# Editing a minibinder against the amidase AmpD

The target is the 1,6-anhydro-N-acetylmuramyl-L-alanine amidase AmpD from Gammaproteobacteria.

Target sequence: MRISDYFFVDAKKILSPNFSDREKNVDLIVLHSISLPEGEYDNDNVEDLFMNKLNFDLHSSFQDLRNVKVSAHLYIKRDGTIIQFVPFNKCAWHAGESIFKGRKNCNEFSIGIEIQGKVDEEYTREQYENLKKIVDALKKFFQLNDVVAHSEISPERKKDPGPLFDWSKLDEN

Starting binder sequence: DSPLVRALKARKRGLRAEQKDLLDQLRAVKASPGADSPAGKARKAELKAQYWVVMGQFIKTKQQIAAN

A model of the two together, with the target as the first chain:
Amino acid sequence: MRISDYFFVDAKKILSPNFSDREKNVDLIVLHSISLPEGEYDNDNVEDLFMNKLNFDLHSSFQDLRNVKVSAHLYIKRDGTIIQFVPFNKCAWHAGESIFKGRKNCNEFSIGIEIQGKVDEEYTREQYENLKKIVDALKKFFQLNDVVAHSEISPERKKDPGPLFDWSKLDEN
Amino acid sequence: DSPLVRALKARKRGLRAEQKDLLDQLRAVKASPGADSPAGKARKAELKAQYWVVMGQFIKTKQQIAAN
């Protein structure tokens, strides 16, 4: 996959307002899982959340999101569709309270990838195929080696992408 | 790498292999006819609990590697 001007050329681009400037080098990829409502996939609610357009009255589970401003760099839908919300030279707001190798505030030095799903369900073949291409391209572009679960940098707070995420699909040991 | 760091890296690889084995067992239960029976649900819950124990050990091992 080719990167131009800090975007994947082949990704659908939806520029989120939820980003900040970056002063640190990118040396980490963080994998997340998301669906709104959980386990419901045929909708645009995640896109709407990242664009500050989510109607919180659509589902009771959205009430905790009312005053939250969040985003990710990339979002991989169940059919493998890739959406990019934030250019890679900007901080997306994806990690929350986090620590990696003693470094806090992981947004500042990482790329956030949301994989549409839930922790109690397997991810799709199409998602793995595109995630592999994305991770390999980002590793090369940023000369980085670390790919971690959100649960690794926020171990008591977060459980995604969960026990049904197959790390062997990324050649991660 | 020092002997300690080599041992920690080997332990990290072993813990990842344990996670893969637990994933394969979860797949087998979920694919079985009894996946949603009380026994199947209990087995899935047990495997997920084991996964989180192994994940905690994996994170600790990575922290020990970084500290040395």

Nothing here is measured: all structures and effects on binding are computed predictions.

## The second helix near target D120, K159 and P163

The first mutant changes the binder from W to R at position 52 and from Q to E at position 64. W52 rests against target S151 and K159, while Q64 has no consistent partner. Predicted affinity after these edits is greatly reduced. The binder can no longer be placed reliably on the target. Losing the tryptophan is the likelier cause, since it lies in the interface, but the pair does not separate the two effects. Neither edit is kept.

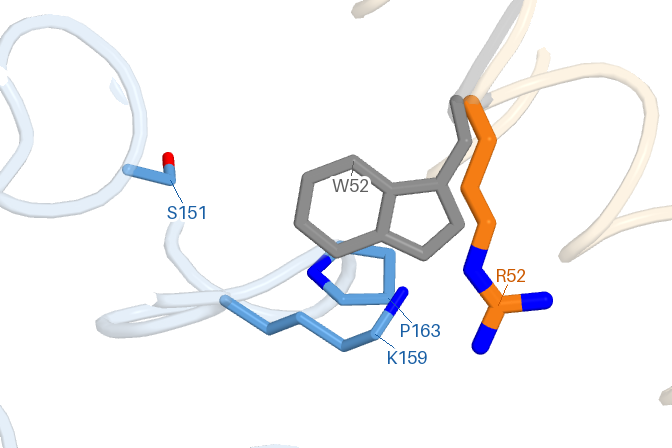
W to R at position 52, overlaid on the earlier pose near target S151, K159 and P163, with the old side chain gray, the new one orange and target residues blue. Only one of the repeated predictions is pictured each time, with dashes for its possible hydrogen bonds; a bond that most other predictions lack is treated as absent in the text.

The next edit is K to R at position 48, where the lysine only grazes target D120 and P163. One would expect this mutant to bind more tightly than the starting design. The arginine forms a salt bridge with D120, plausibly because its longer side chain and broad charged tip reach the carboxylate more easily in this pose. It becomes the best design so far.

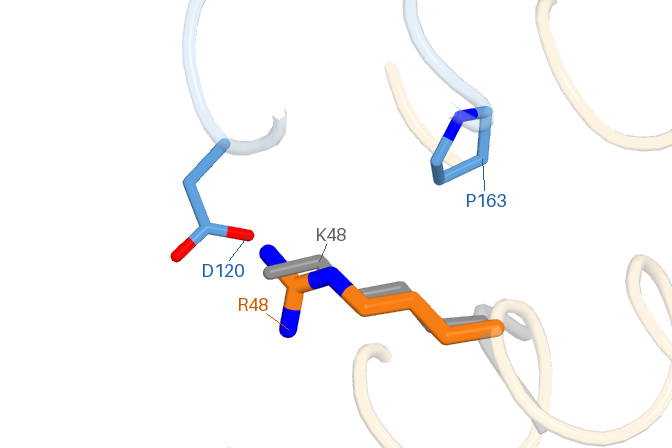
K to R at position 48, with target D120 and P163.

Y to L at position 51 replaces a ring that lies against target G162 and P163. With leucine in place, the binder is predicted to bind about as before. The pose shifts and L51 meets target L164. Binder Q19 gains hydrogen bonds to the backbone of target P163 and F165, and binder K30 trades a backbone hydrogen bond at target D120 for a salt bridge with target E122. Binder K20 and W52 lose their packing on target D166 and S151, respectively. Gains and losses may cancel, and Y51 stays.

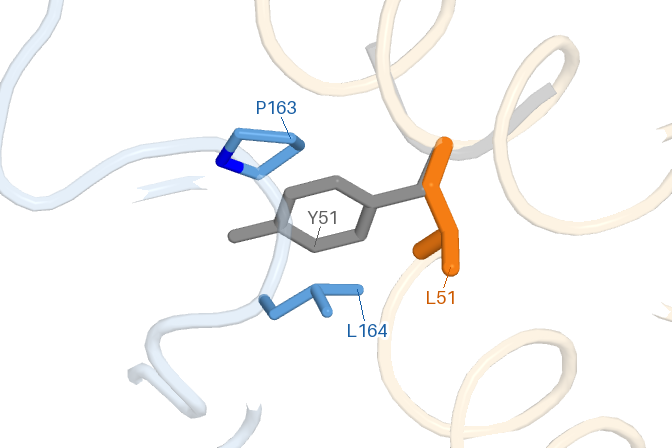
Y to L at position 51, with the old binder overlaid on the new pose beside target P163 and L164.

W to R at position 52 now comes alone, removing the ring from target S151 and K159. In the prediction, it appears to impair binding severely. No dependable bound arrangement emerges, so this edit is damaging even without a change at position 64. Arginine probably cannot replace the broad aromatic surface, and it brings a positive charge near K159. The edit is discarded.

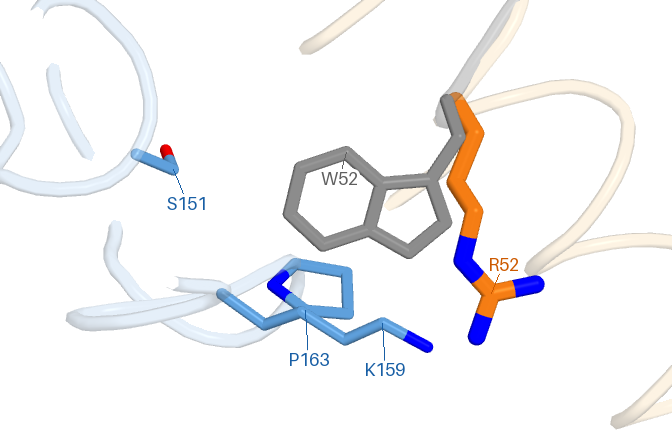
W to R at position 52, overlaid on the earlier pose with target S151, K159 and P163.

W to E at position 52 puts the opposite charge beside the same target residues, S151 and K159. With this edit, the binder is expected to hold the target far less firmly. Again its placement is uncertain. Glutamate could in principle pair with K159, so the failure of both charges suggests that this site depends on tryptophan's size and nonpolar surface. W52 is retained.

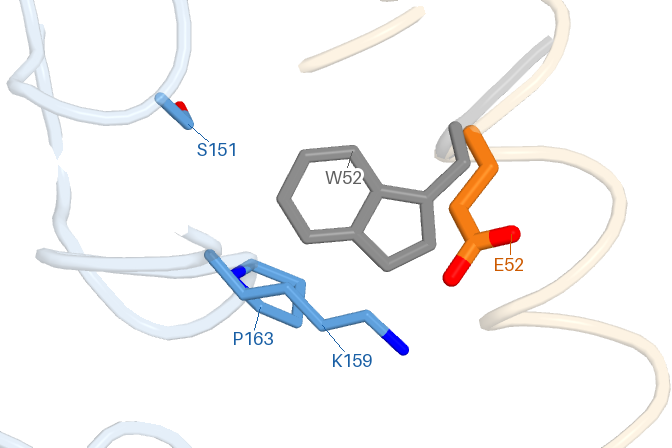
W to E at position 52, overlaid on the earlier pose with target S151, K159 and P163.

## The second helix near target E152 and K101

The next mutant combines M to K at position 55 with F to R at position 58. M55 packs against target E152, which F58 only brushes. Compared with the best design so far, the pair is predicted to reduce affinity sharply. No reliable complex results, although both new charges would seem to complement E152. Lost hydrophobic surface may outweigh any attraction, but neither edit can be blamed individually. Both are dropped.

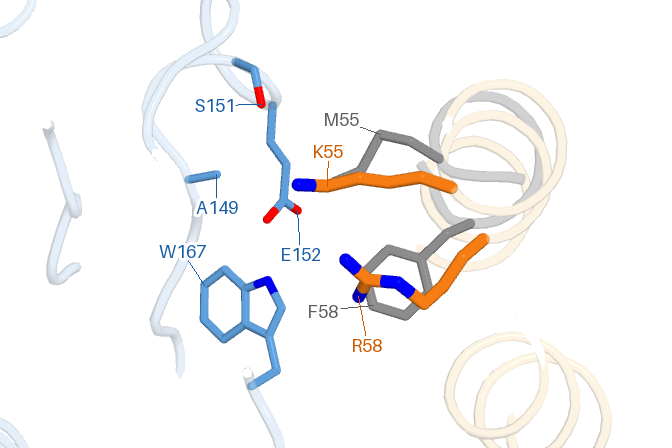
M to K at position 55 and F to R at position 58, overlaid on the earlier pose with target A149, S151, E152 and W167.

A to R at position 45 comes together with A to Y at position 66. A45 makes no lasting contact, while A66 touches target K101. Computed affinity after these edits is improved. Y66 lies against both F100 and K101 of the target, binder R48 gains packing on target P163, and R45 finds no steady partner. The added aromatic contact is a plausible explanation, though it is not tested alone here. Both edits are carried forward.

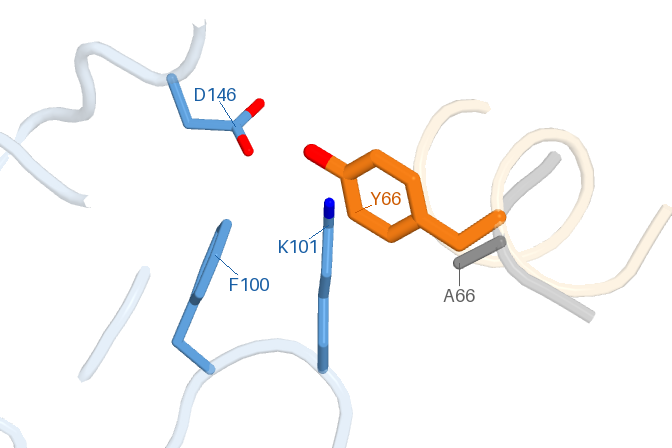
A to Y at position 66, with target F100, K101 and D146.

## Both helices at the target loop around P163 and L164

L to I at position 23 alters a residue of the first helix that sits against target L164 and D166. One would expect this mutant to bind much more weakly than the best design so far. It yields no trustworthy pose, so its contacts cannot be read. Isoleucine is as large as leucine but branches closer to the backbone, which may suit this spot less well. L23 stays.

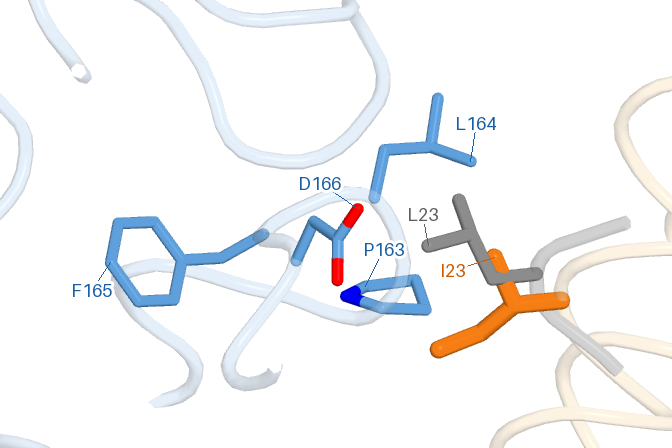
L to I at position 23, with target P163, L164, F165 and D166.

Y to F at position 51 is paired with F to N at position 58. Y51 covers target G162 and P163, and F58 lightly touches target E152. With both edits in place, the modelled binder binds more loosely. The pose shifts, F51 contacts target P163 and L164, and N58 has no stable contact. Binder Q19 gains its two backbone hydrogen bonds and binder K20 meets target S168, but binder R16, R27 and K30 lose packing on target N173, E122 and L164, respectively. These losses along the first helix may explain the result. Either edit could be responsible, and neither is kept.

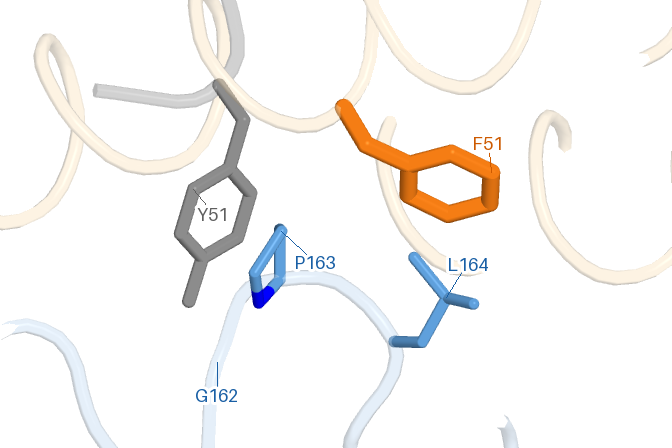
Y to F at position 51, with target G162, P163 and L164.

R to K at position 48 restores the original residue where arginine now leans on target P163. The edit appears to have little effect on predicted binding. This time lysine forms the salt bridge with target D120, suggesting that either positive residue serves when the surroundings let it reach. The best design so far keeps R48.

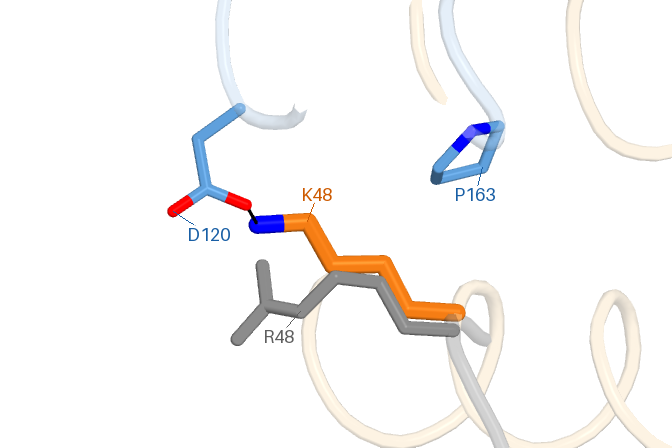
R to K at position 48, with target D120 and P163.

Y to L at position 51 returns, again removing the ring from target G162 and P163, but now in a binder carrying R45 and Y66. With this edit, the binder is predicted to hold the target more firmly. L51 itself only skims target P163 and L164. Binder Q19 gains hydrogen bonds to the backbone of target P163 and F165, and binder K20 meets target S168, while binder R16, K30 and R48 each give up a packing contact.

The smaller side chain may let the first helix settle against the loop. However, the same Q19 bonds arise in earlier mutants without a net benefit, so the contacts do not fully explain the gain, which seems to depend on the rest of the binder. L51 joins the best design so far.

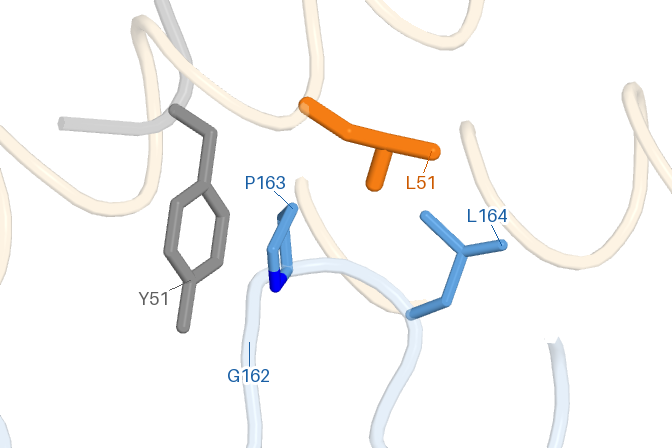
Y to L at position 51, with target G162, P163 and L164.

## The second helix from its middle to its tip

Y to P at position 66 removes the ring that contacts target F100 and K101. Compared with the best design so far, this edit is predicted to roughly preserve affinity. P66 makes no steady contact, but neighboring binder A67 takes up packing on K101. Proline usually disrupts a helix, and is probably tolerated here because the chain is about to end. Y66 remains, though its ring looks dispensable in this design.

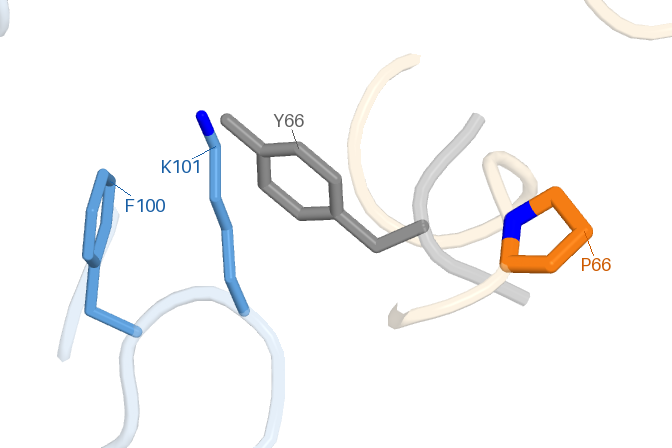
Y to P at position 66, with target F100 and K101.

M to Y at position 55 replaces a methionine that now nestles against target K159, G162 and P163. Predicted affinity after this edit is greatly reduced. Yet the tyrosine keeps that packing and adds hydrogen bonds to target S151 and the backbone of target K159, D160 and G162, while binder I59 gains contact with target E152. The contacts do not explain the loss. A rigid ring with a polar tip may be harder to accommodate than flexible, nonpolar methionine. M55 is retained.

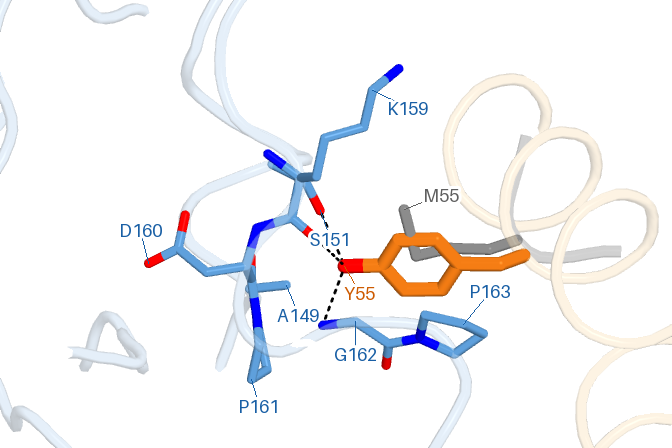
M to Y at position 55, with target A149, S151 and K159 through P163.

Q to F at position 63 changes a residue in marginal contact with target P155. One would expect this mutant to bind more weakly than the best design so far. F63 packs against target I99 and P155, but binder Y66 loses target F100. The two rings may compete for space, although the tolerance of proline at position 66 suggests that losing F100 is not the whole cause. The edit is dropped.

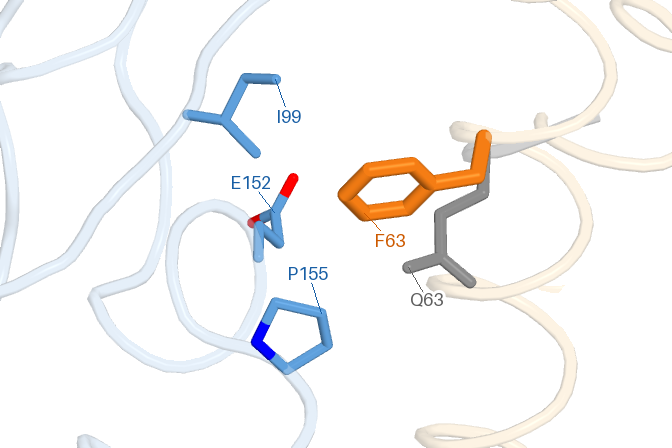
Q to F at position 63, with target I99, E152 and P155.

## The surface around target L164 and E122

L to K at position 51 puts a charge where leucine lightly meets target P163 and L164. Once lysine is in place, the binder is predicted to bind more loosely. K51 packs against both residues and hydrogen bonds to the P163 backbone. Meanwhile, binder Q19 loses both of its bonds to the target backbone, and binder L23 loses L164. Lysine probably competes with Q19 for the loop, gaining contacts at its neighbors' expense. L51 stays.

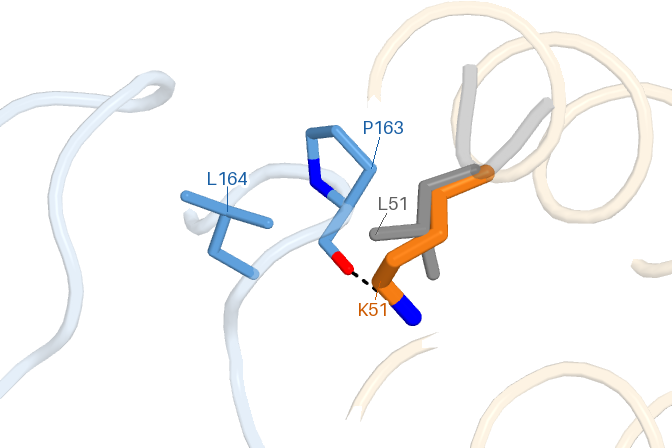
L to K at position 51, with target P163 and L164.

L to I at position 23 is now combined with K to E at position 30. L23 rests on target L164 and D166, and K30 forms a salt bridge with target E122. The pair appears to impair predicted binding. I23 keeps both of leucine's partners, whereas E30 has no steady contact and may be repelled by E122. Because isoleucine alone is harmful in an earlier design, the loss cannot be assigned solely to the charge reversal. Neither edit is kept.

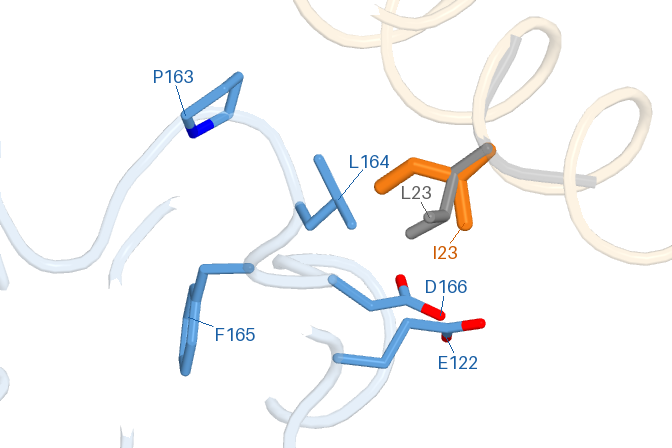
L to I at position 23, with target E122 and P163 through D166.

## The whole interface

The best design overall carries A to R at position 45, K to R at position 48, Y to L at position 51 and A to Y at position 66. It is predicted to bind far better than the starting design, and its interface is modelled with confidence.

Final binder sequence: DSPLVRALKARKRGLRAEQKDLLDQLRAVKASPGADSPAGKARKRELRAQLWVVMGQFIKTKQQIYAN

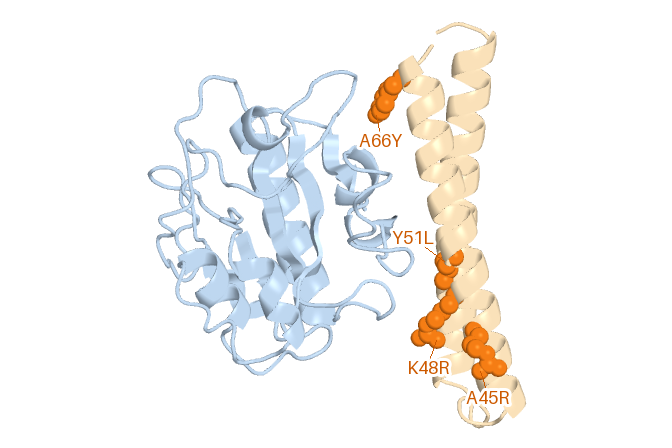
The final complex, with the target pale blue, the binder pale orange and the side chains that differ from the start as orange spheres.

The predictions favor a nonpolar core against the target loop from K159 to D166. On the binder, this means a large tryptophan at position 52 against target V119, K159 and P163, a flexible methionine at 55, and leucine at 23, which joins binder L26 on target L164. Leucine at 51 is favored in the final context, where binder Q19 hydrogen bonds to the loop's backbone.

Around this core, the modelled interface pairs positive binder residues with the target's acids: R27 with E122 and D166, K30 with E122, and K62 with E152. Of these binder positions, only 30 is edited, and never alone. Position 48 accepts arginine or lysine, and the tyrosine at 66 appears optional.

The predictions argue against charges at positions 51 and 52, isoleucine at 23, tyrosine at 55 and phenylalanine at 63. From paired edits only, they also caution against lysine at 55, polar residues at 58 and glutamate at 30. Overall, they favor side chains that fit the loop and preserve their neighbors' interactions over those that merely add contacts.